User: The target is an FxLYD domain-containing protein from Haladaptatus, possibly a single domain of it: MNETAGDPRTANEMVAAEALAQQDANESASPLSSLELGNHQFVVKKGYKGPTVQGTASNTGNGLLTFAEVRVRVYDDTGAQIGRYLDTTGDLTAGATWRFEVILLASAKEIAKYDIALVGIPD

The starting binder is this nanobody: EVQLVESGGGVVQPGGSLRLSCAASGSSIRFAALAWYRQAPGKQRELVALIPGSGEANSADSVKGRFTISRVNAKDTVYLQMNSLRPEDTALYYCYMQRYVRGRYVEYWGQGTLVTVSS

Predicted complex (target, then binder):
């Protein structure tokens, strides 16, 4: 199997410093029982927007989440992962529902299925 | 109010490089999804590169290995480094920001900066 994508991250040392700061926030984020995934679906938006995964995430706890992140992996019809995509929000208050929209770059025709996960950082 | 202003477009020979910049004003880019789109004459606008508020940047297959999106939150600026340019990369390039605000996403677009690749 030939890997078609290069690794653009190895070429950007300046960008790496900011990416590390973002990765540190991501590495501190974990699944939380108080962060509940609602309905979600694959939606191809008309025109230039293209494929997305849309859904809801609710903070059912009694405290603030300073960070919340939806992680989506997409797969082709052979089961090979063809992409990984994220959406984030800050300051998801107790009882609030986040209506997320994860923008995907992979062709809608190539996407056969997806996985989804939520992580967050409590205050 | 919120504005996105692109710069860095121009005329370049095949195989050359350009770096596009997009400065945001009136809003922080923190946590926002940022992207570059392009539109060539007679074609639909297409997503070229995407960087979420957290995590890894992604580039479209047609430019992967050649174009890299990056962001500097402290400057409220997003960049597109374009290497190994080809005539088919000729297009108007648009900066895009999507933020989650009060229960919904709000979209912002720049005016576009023209990139012409010709020998």
């Amino acid at each position: 199997m030939n890997e078609t994508a290069g690794d653009p991250r190895t070429a950007n040392e300046m960008v790496a410093a900011e990416a590390l700061a973002q990765q540190d926030a991501n590495e501190s984020a974990s699944p939380l029982s108080s962060l509940e995934l609602g309905n979600h679906q694959f939606v191809v938006k008309k025109g230039y927007k293209g494929p997305t995964v849309q859904g809801t995430a609710s903070n059912t706890g009694n405290g603030l989440l300073t960070f919340a992140e939806v992680r989506v992996r997409v797969y082709d019809d052979t089961g090979a992962q063809i992409g990984r995509y994220l959406d984030t929000t800050g300051d998801l208050t107790a009882g609030a529902t986040w209506r997320f929209e994860v923008i995907l770059l992979a062709s809608a025709k190539e996407i056969a299925k997806y996985d989804i996960a939520l992580v967050g950082i409590p205050d | 109010e919120v504005q996105l202003v692109e710069s860095g477009g121009g005329v370049v020979q095949p195989g050359g490089s350009l770096r596009l910049s997009c400065a945001a004003s009136g809003s922080s880019i923190r946590f926002a999804a940022l992207a570059w789109y392009r539109q060539a004459p007679g074609k639909q606008r297409e997503l070229v590169a995407l960087i979420p508020g957290s995590g890894e940047a992604n580039s479209a297959d047609s430019v992967k290995g050649r174009f890299t999106i990056s962001r500097v939150n402290a400057k409220d600026t997003v960049y597109l480094q374009m290497n190994s340019l080809r005539p088919e990369d000729t297009a108007l390039y648009y900066c895009y920001m999507q933020r989650y605000v009060r229960g919904r996403y709000v979209e912002y677009w720049g005016q576009g900066t023209l990139v012409t690749v010709s020998s």

Where do they meet?

Advisor: The modelled site lies mainly on the target strands spanning Arg84 to Gly90 and Trp98 to Ile103, along with target Phe67, Glu69, Tyr48 and Leu105. It mixes hydrophobic patches, charged side chains and exposed backbone. Numbering runs sequentially along each chain, without an antibody scheme. Every structure, gain and loss described here is a computational estimate, not a measurement.

User: The first round makes Phe31Val + Gly53Lys in the binder. What happens?

Advisor: Phe31 in CDR1 rests against target Phe67 and Gly90, and its backbone hydrogen-bonds to target Thr88, which Gly53 in CDR2 grazes. The pair is predicted to be strongly deleterious. No reliable pose emerges, and either substitution could be responsible. The starting design remains the reference, the best so far.

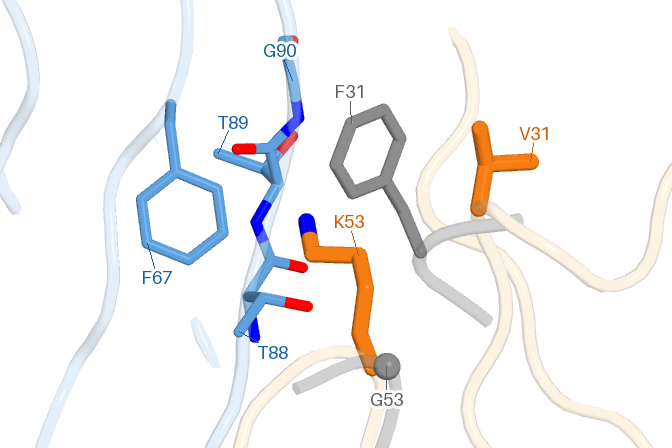
Phe31Val + Gly53Lys is overlaid on the reference pose, with old side chains gray, new ones orange, and target Phe67, Thr88 and Gly90 blue. The close-ups each come from a single predicted structure, whose polar contacts are dashed; the text counts only contacts that most of the models share.

User: What about Val106Glu?

Advisor: Val106 in CDR3 has no consistent target contact. The substitution is expected to help and joins the reference. Glu106 finds no steady partner either, while the pose shifts and binder Tyr96 loses its hydrogen bond to target Lys49. These contacts do not explain the gain.

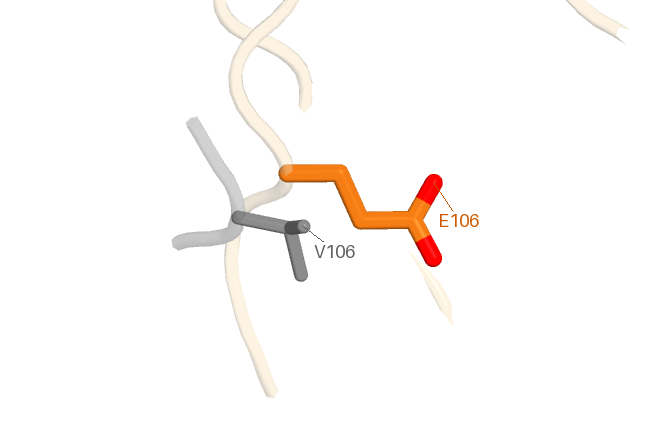
Val106Glu is shown with no target residue near enough to draw.

User: And Ser54Asp?

Advisor: Ser54 in CDR2 hydrogen-bonds to target Glu69. Aspartate is expected to hurt badly. The binder has no dependable placement, plausibly because a hydrogen-bond donor gives way to a negative charge facing another.

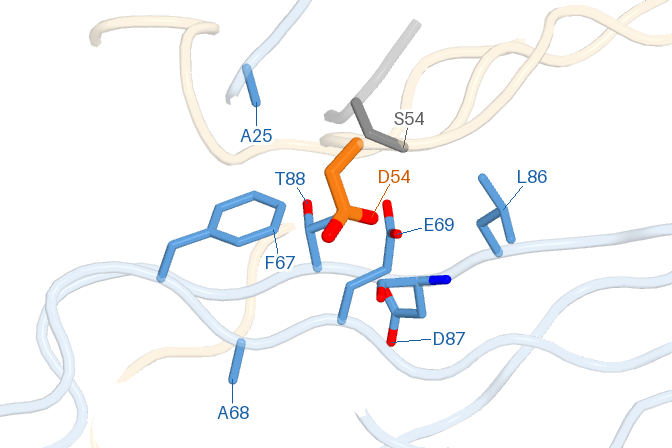
Ser54Asp is overlaid on the reference pose near target Phe67, Glu69 and Thr88.

User: How does Gly53Tyr + Ser59Phe fare?

Advisor: These CDR2 residues lightly brush target Thr88 and Leu105, respectively. Together the substitutions are predicted to impair the design severely, leaving its pose uncertain. One or both rings may lack room.

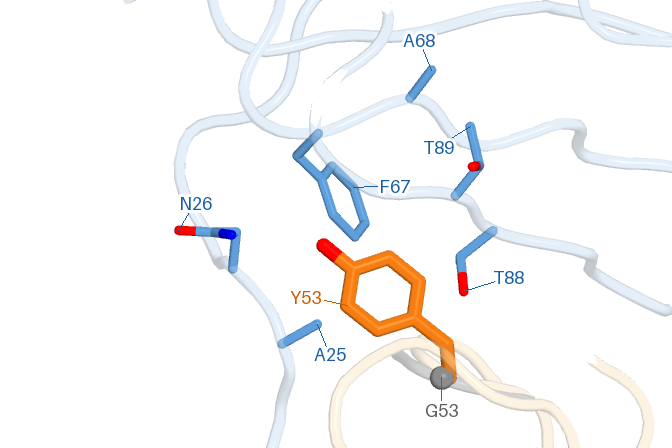
Gly53Tyr is overlaid on the reference pose near target Asn26, Phe67 and Thr88.

User: What does Phe31Leu do?

Advisor: In the reference, Phe31 covers target Phe67, Thr89 and Gly90. Leucine is predicted to be highly deleterious. It keeps the contact with target Phe67 and the backbone bond to Thr88, but leaves Thr89 and Gly90. The pose shifts, and binder Glu56 and Tyr100 lose packing against target Leu86 and Arg99, respectively. A flat ring probably suits the backbone exposed at glycine better than a branched chain does.

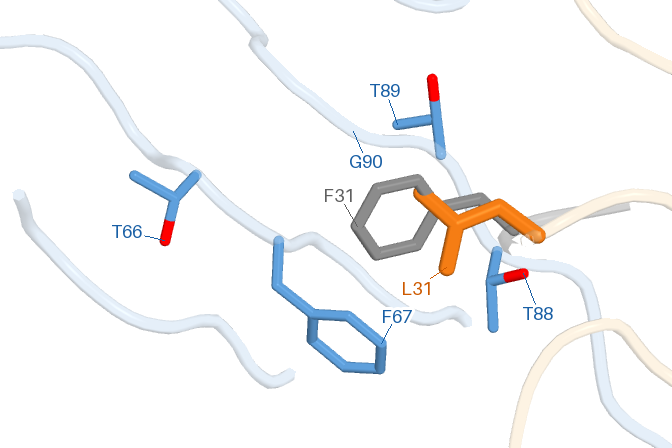
Phe31Leu is shown beside target Phe67, Thr89 and Gly90.

User: And Tyr100Arg?

Advisor: Tyr100 in CDR3 lies against target Trp98 and Arg99 and hydrogen-bonds to the target backbone at Thr97 and Arg99. Arginine is expected to hurt greatly. No convincing pose results, perhaps because ring packing is lost and a positive charge arrives near target Arg99.

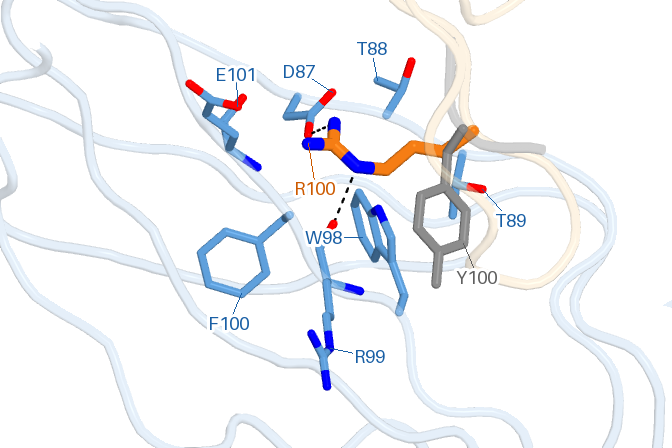
Tyr100Arg is shown with target Asp87, Trp98 and Arg99.

User: What about Tyr100Lys?

Advisor: This replaces the same tyrosine along the same target strand. It too is predicted to be strongly deleterious, with no reliable pose. Both results suggest that a flexible, positive side chain cannot stand in for the ring and its hydroxyl.

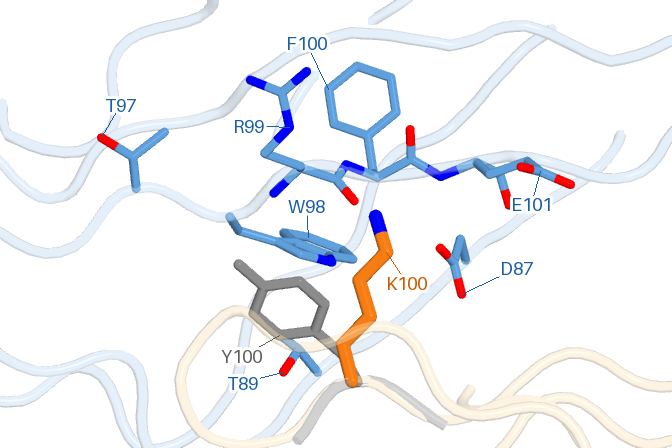
Tyr100Lys is overlaid on the reference pose near target Thr97, Trp98 and Arg99.

User: What happens with Pro52Ser?

Advisor: Pro52 in CDR2 sits against target Leu86. Serine is predicted to be beneficial and is carried forward. It keeps that contact, so the gain has no clear explanation at the interface, though removing proline's constraint may let the loop settle.

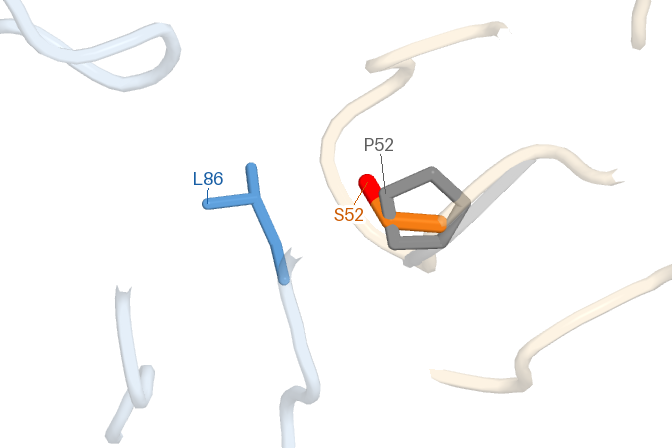
Pro52Ser is shown beside target Leu86.

User: And Ser54Trp + Glu56Tyr?

Advisor: Ser54 bonds to target Glu69, while Glu56, also in CDR2, forms a salt bridge with target Arg84 and touches Leu86. The pair is expected to hurt substantially. Trp54 lies against target Ala25, Asn26 and Phe67, and Tyr56 against target Arg84 and Leu86, but both polar links disappear. The pose also shifts, costing binder Tyr100 and Tyr105 hydrogen bonds. The added packing apparently cannot repay these losses.

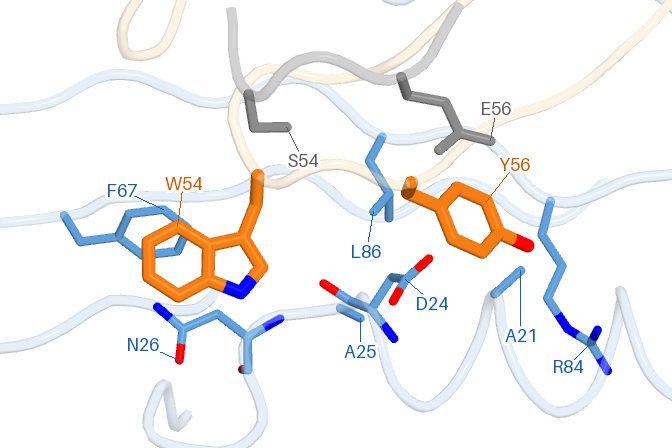
Ser54Trp + Glu56Tyr is shown with target Asn26, Phe67, Arg84 and Leu86.

User: How does Ser54Gly + Tyr105Phe fare?

Advisor: Ser54 again has target Glu69 as its partner. Tyr105 in CDR3 hydrogen-bonds to target Asp87, Trp98 and the Glu101 backbone, and nestles against target Phe100 and Glu101. This round is predicted to impair the design greatly. Both new residues only skim the target. Binder Tyr100 trades its bonds to the target backbone for one to Asp87, and binder Phe31 and Gln98 gain contacts. The missing hydroxyls probably matter, but their effects cannot be separated.

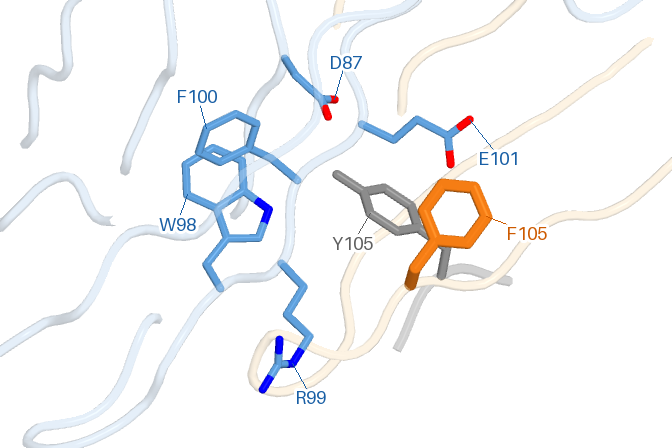
Tyr105Phe is shown with target Asp87, Trp98, Phe100 and Glu101.

User: What about Ser52Gly?

Advisor: Ser52 rests on target Leu86. Glycine is expected to hurt, though less sharply than the preceding pair. It hardly reaches that leucine, while binder Phe31 gains packing against target Thr88. A small side chain may supply useful contact or steady the loop.

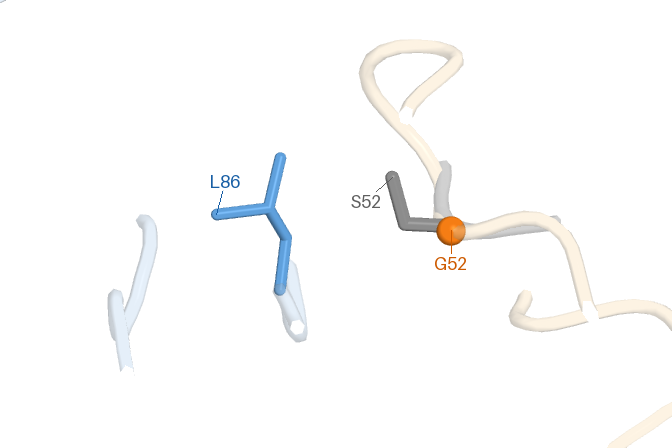
Ser52Gly is shown beside target Leu86.

User: And Gly53Gln?

Advisor: Gly53 just reaches target Thr88. Glutamine is predicted to be highly deleterious, and no trustworthy pose emerges. This lone substitution suggests that the position needs glycine's small size or backbone freedom, consistent with the earlier pairs containing lysine and tyrosine there.

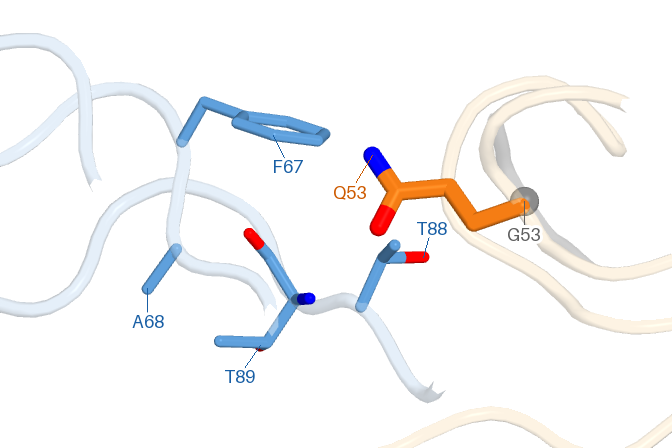
Gly53Gln is overlaid on the reference pose near target Phe67 and Thr88.

User: What does Leu34Met + Gln98Arg do?

Advisor: Leu34 in CDR1 has no stable target contact, and Gln98 in CDR3 grazes target Glu101 and Ile103. The pair is predicted to improve the design and enters the reference. Arg98 forms salt bridges with target Asp87 and Glu101, bonds to the Glu101 backbone, and lies against target Glu101 and Ile103. Binder Tyr100 adds a backbone hydrogen bond to target Thr89. Charge pairing is the likely reason, although Met34, still without a steady contact, could contribute indirectly.

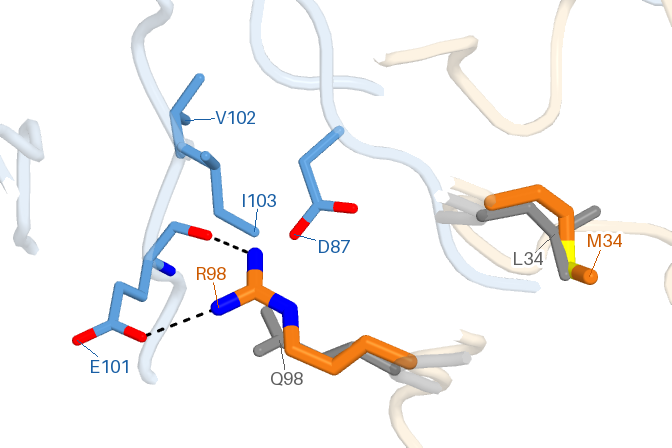
Leu34Met + Gln98Arg is shown with target Asp87, Glu101 and Ile103.

User: And Asn58Met?

Advisor: Asn58 in CDR2 hydrogen-bonds to the backbone of target Arg84 and leans on target Tyr85. Methionine is expected to hurt considerably. It retains the tyrosine contact but loses the bond, and binder Ala60 parts from target Leu105. The amide probably pins this edge of the interface.

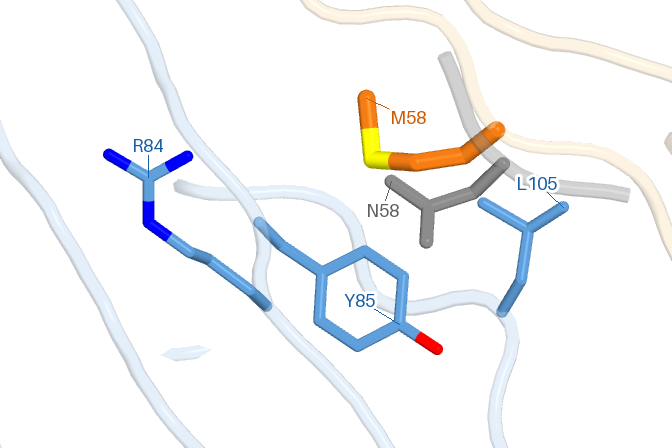
Asn58Met is shown with target Arg84, Tyr85 and Leu105.

User: What about Ser52Arg?

Advisor: Ser52 still contacts target Leu86. Arginine is predicted to impair the design severely, with no dependable pose. A long, charged side chain probably does not fit where the smaller residues do.

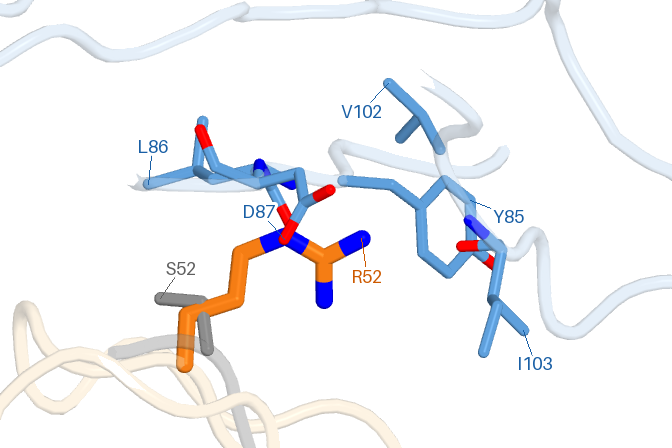
Ser52Arg is overlaid on the reference pose near target Leu86, Asp87 and Ile103.

User: Which design is best overall?

Advisor: The one carrying Leu34Met + Pro52Ser + Gln98Arg + Val106Glu, which has a confidently modelled interface and is predicted to improve greatly on the start. Its sequence is: EVQLVESGGGVVQPGGSLRLSCAASGSSIRFAAMAWYRQAPGKQRELVALISGSGEANSADSVKGRFTISRVNAKDTVYLQMNSLRPEDTALYYCYMRRYVRGRYEEYWGQGTLVTVSS

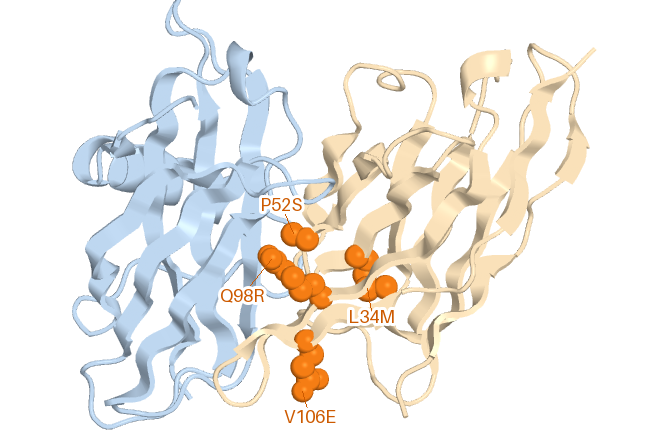
The final complex shows the target in pale blue and the binder in pale orange, with substituted side chains as orange spheres.

User: What does this target want from a binder?

Advisor: The predictions favor aromatic rings along the target strands: Phe31 over target Phe67 and Gly90, and Tyr100 and Tyr105 packing and hydrogen-bonding along target Thr97 to Glu101. A positive Arg98 appears to suit target Asp87 and Glu101, though it is only assessed alongside Met34.

In CDR2 they favor small residues, Ser52 and Gly53, followed by matched polar groups: Ser54 for target Glu69, Glu56 for target Arg84, and Asn58 for that arginine's backbone. The evidence for Glu56 and Tyr105 comes from paired substitutions. Framework Tyr37, Arg45 and Trp109 contact target Tyr48 but are untested, and binder Glu106 is favored for no evident reason.

The predictions argue against bulk at binder positions 52 and 53, an aliphatic residue at 31, a negative charge at 54, a positive charge at 100, and trading hydrogen bonds for hydrophobic contact alone.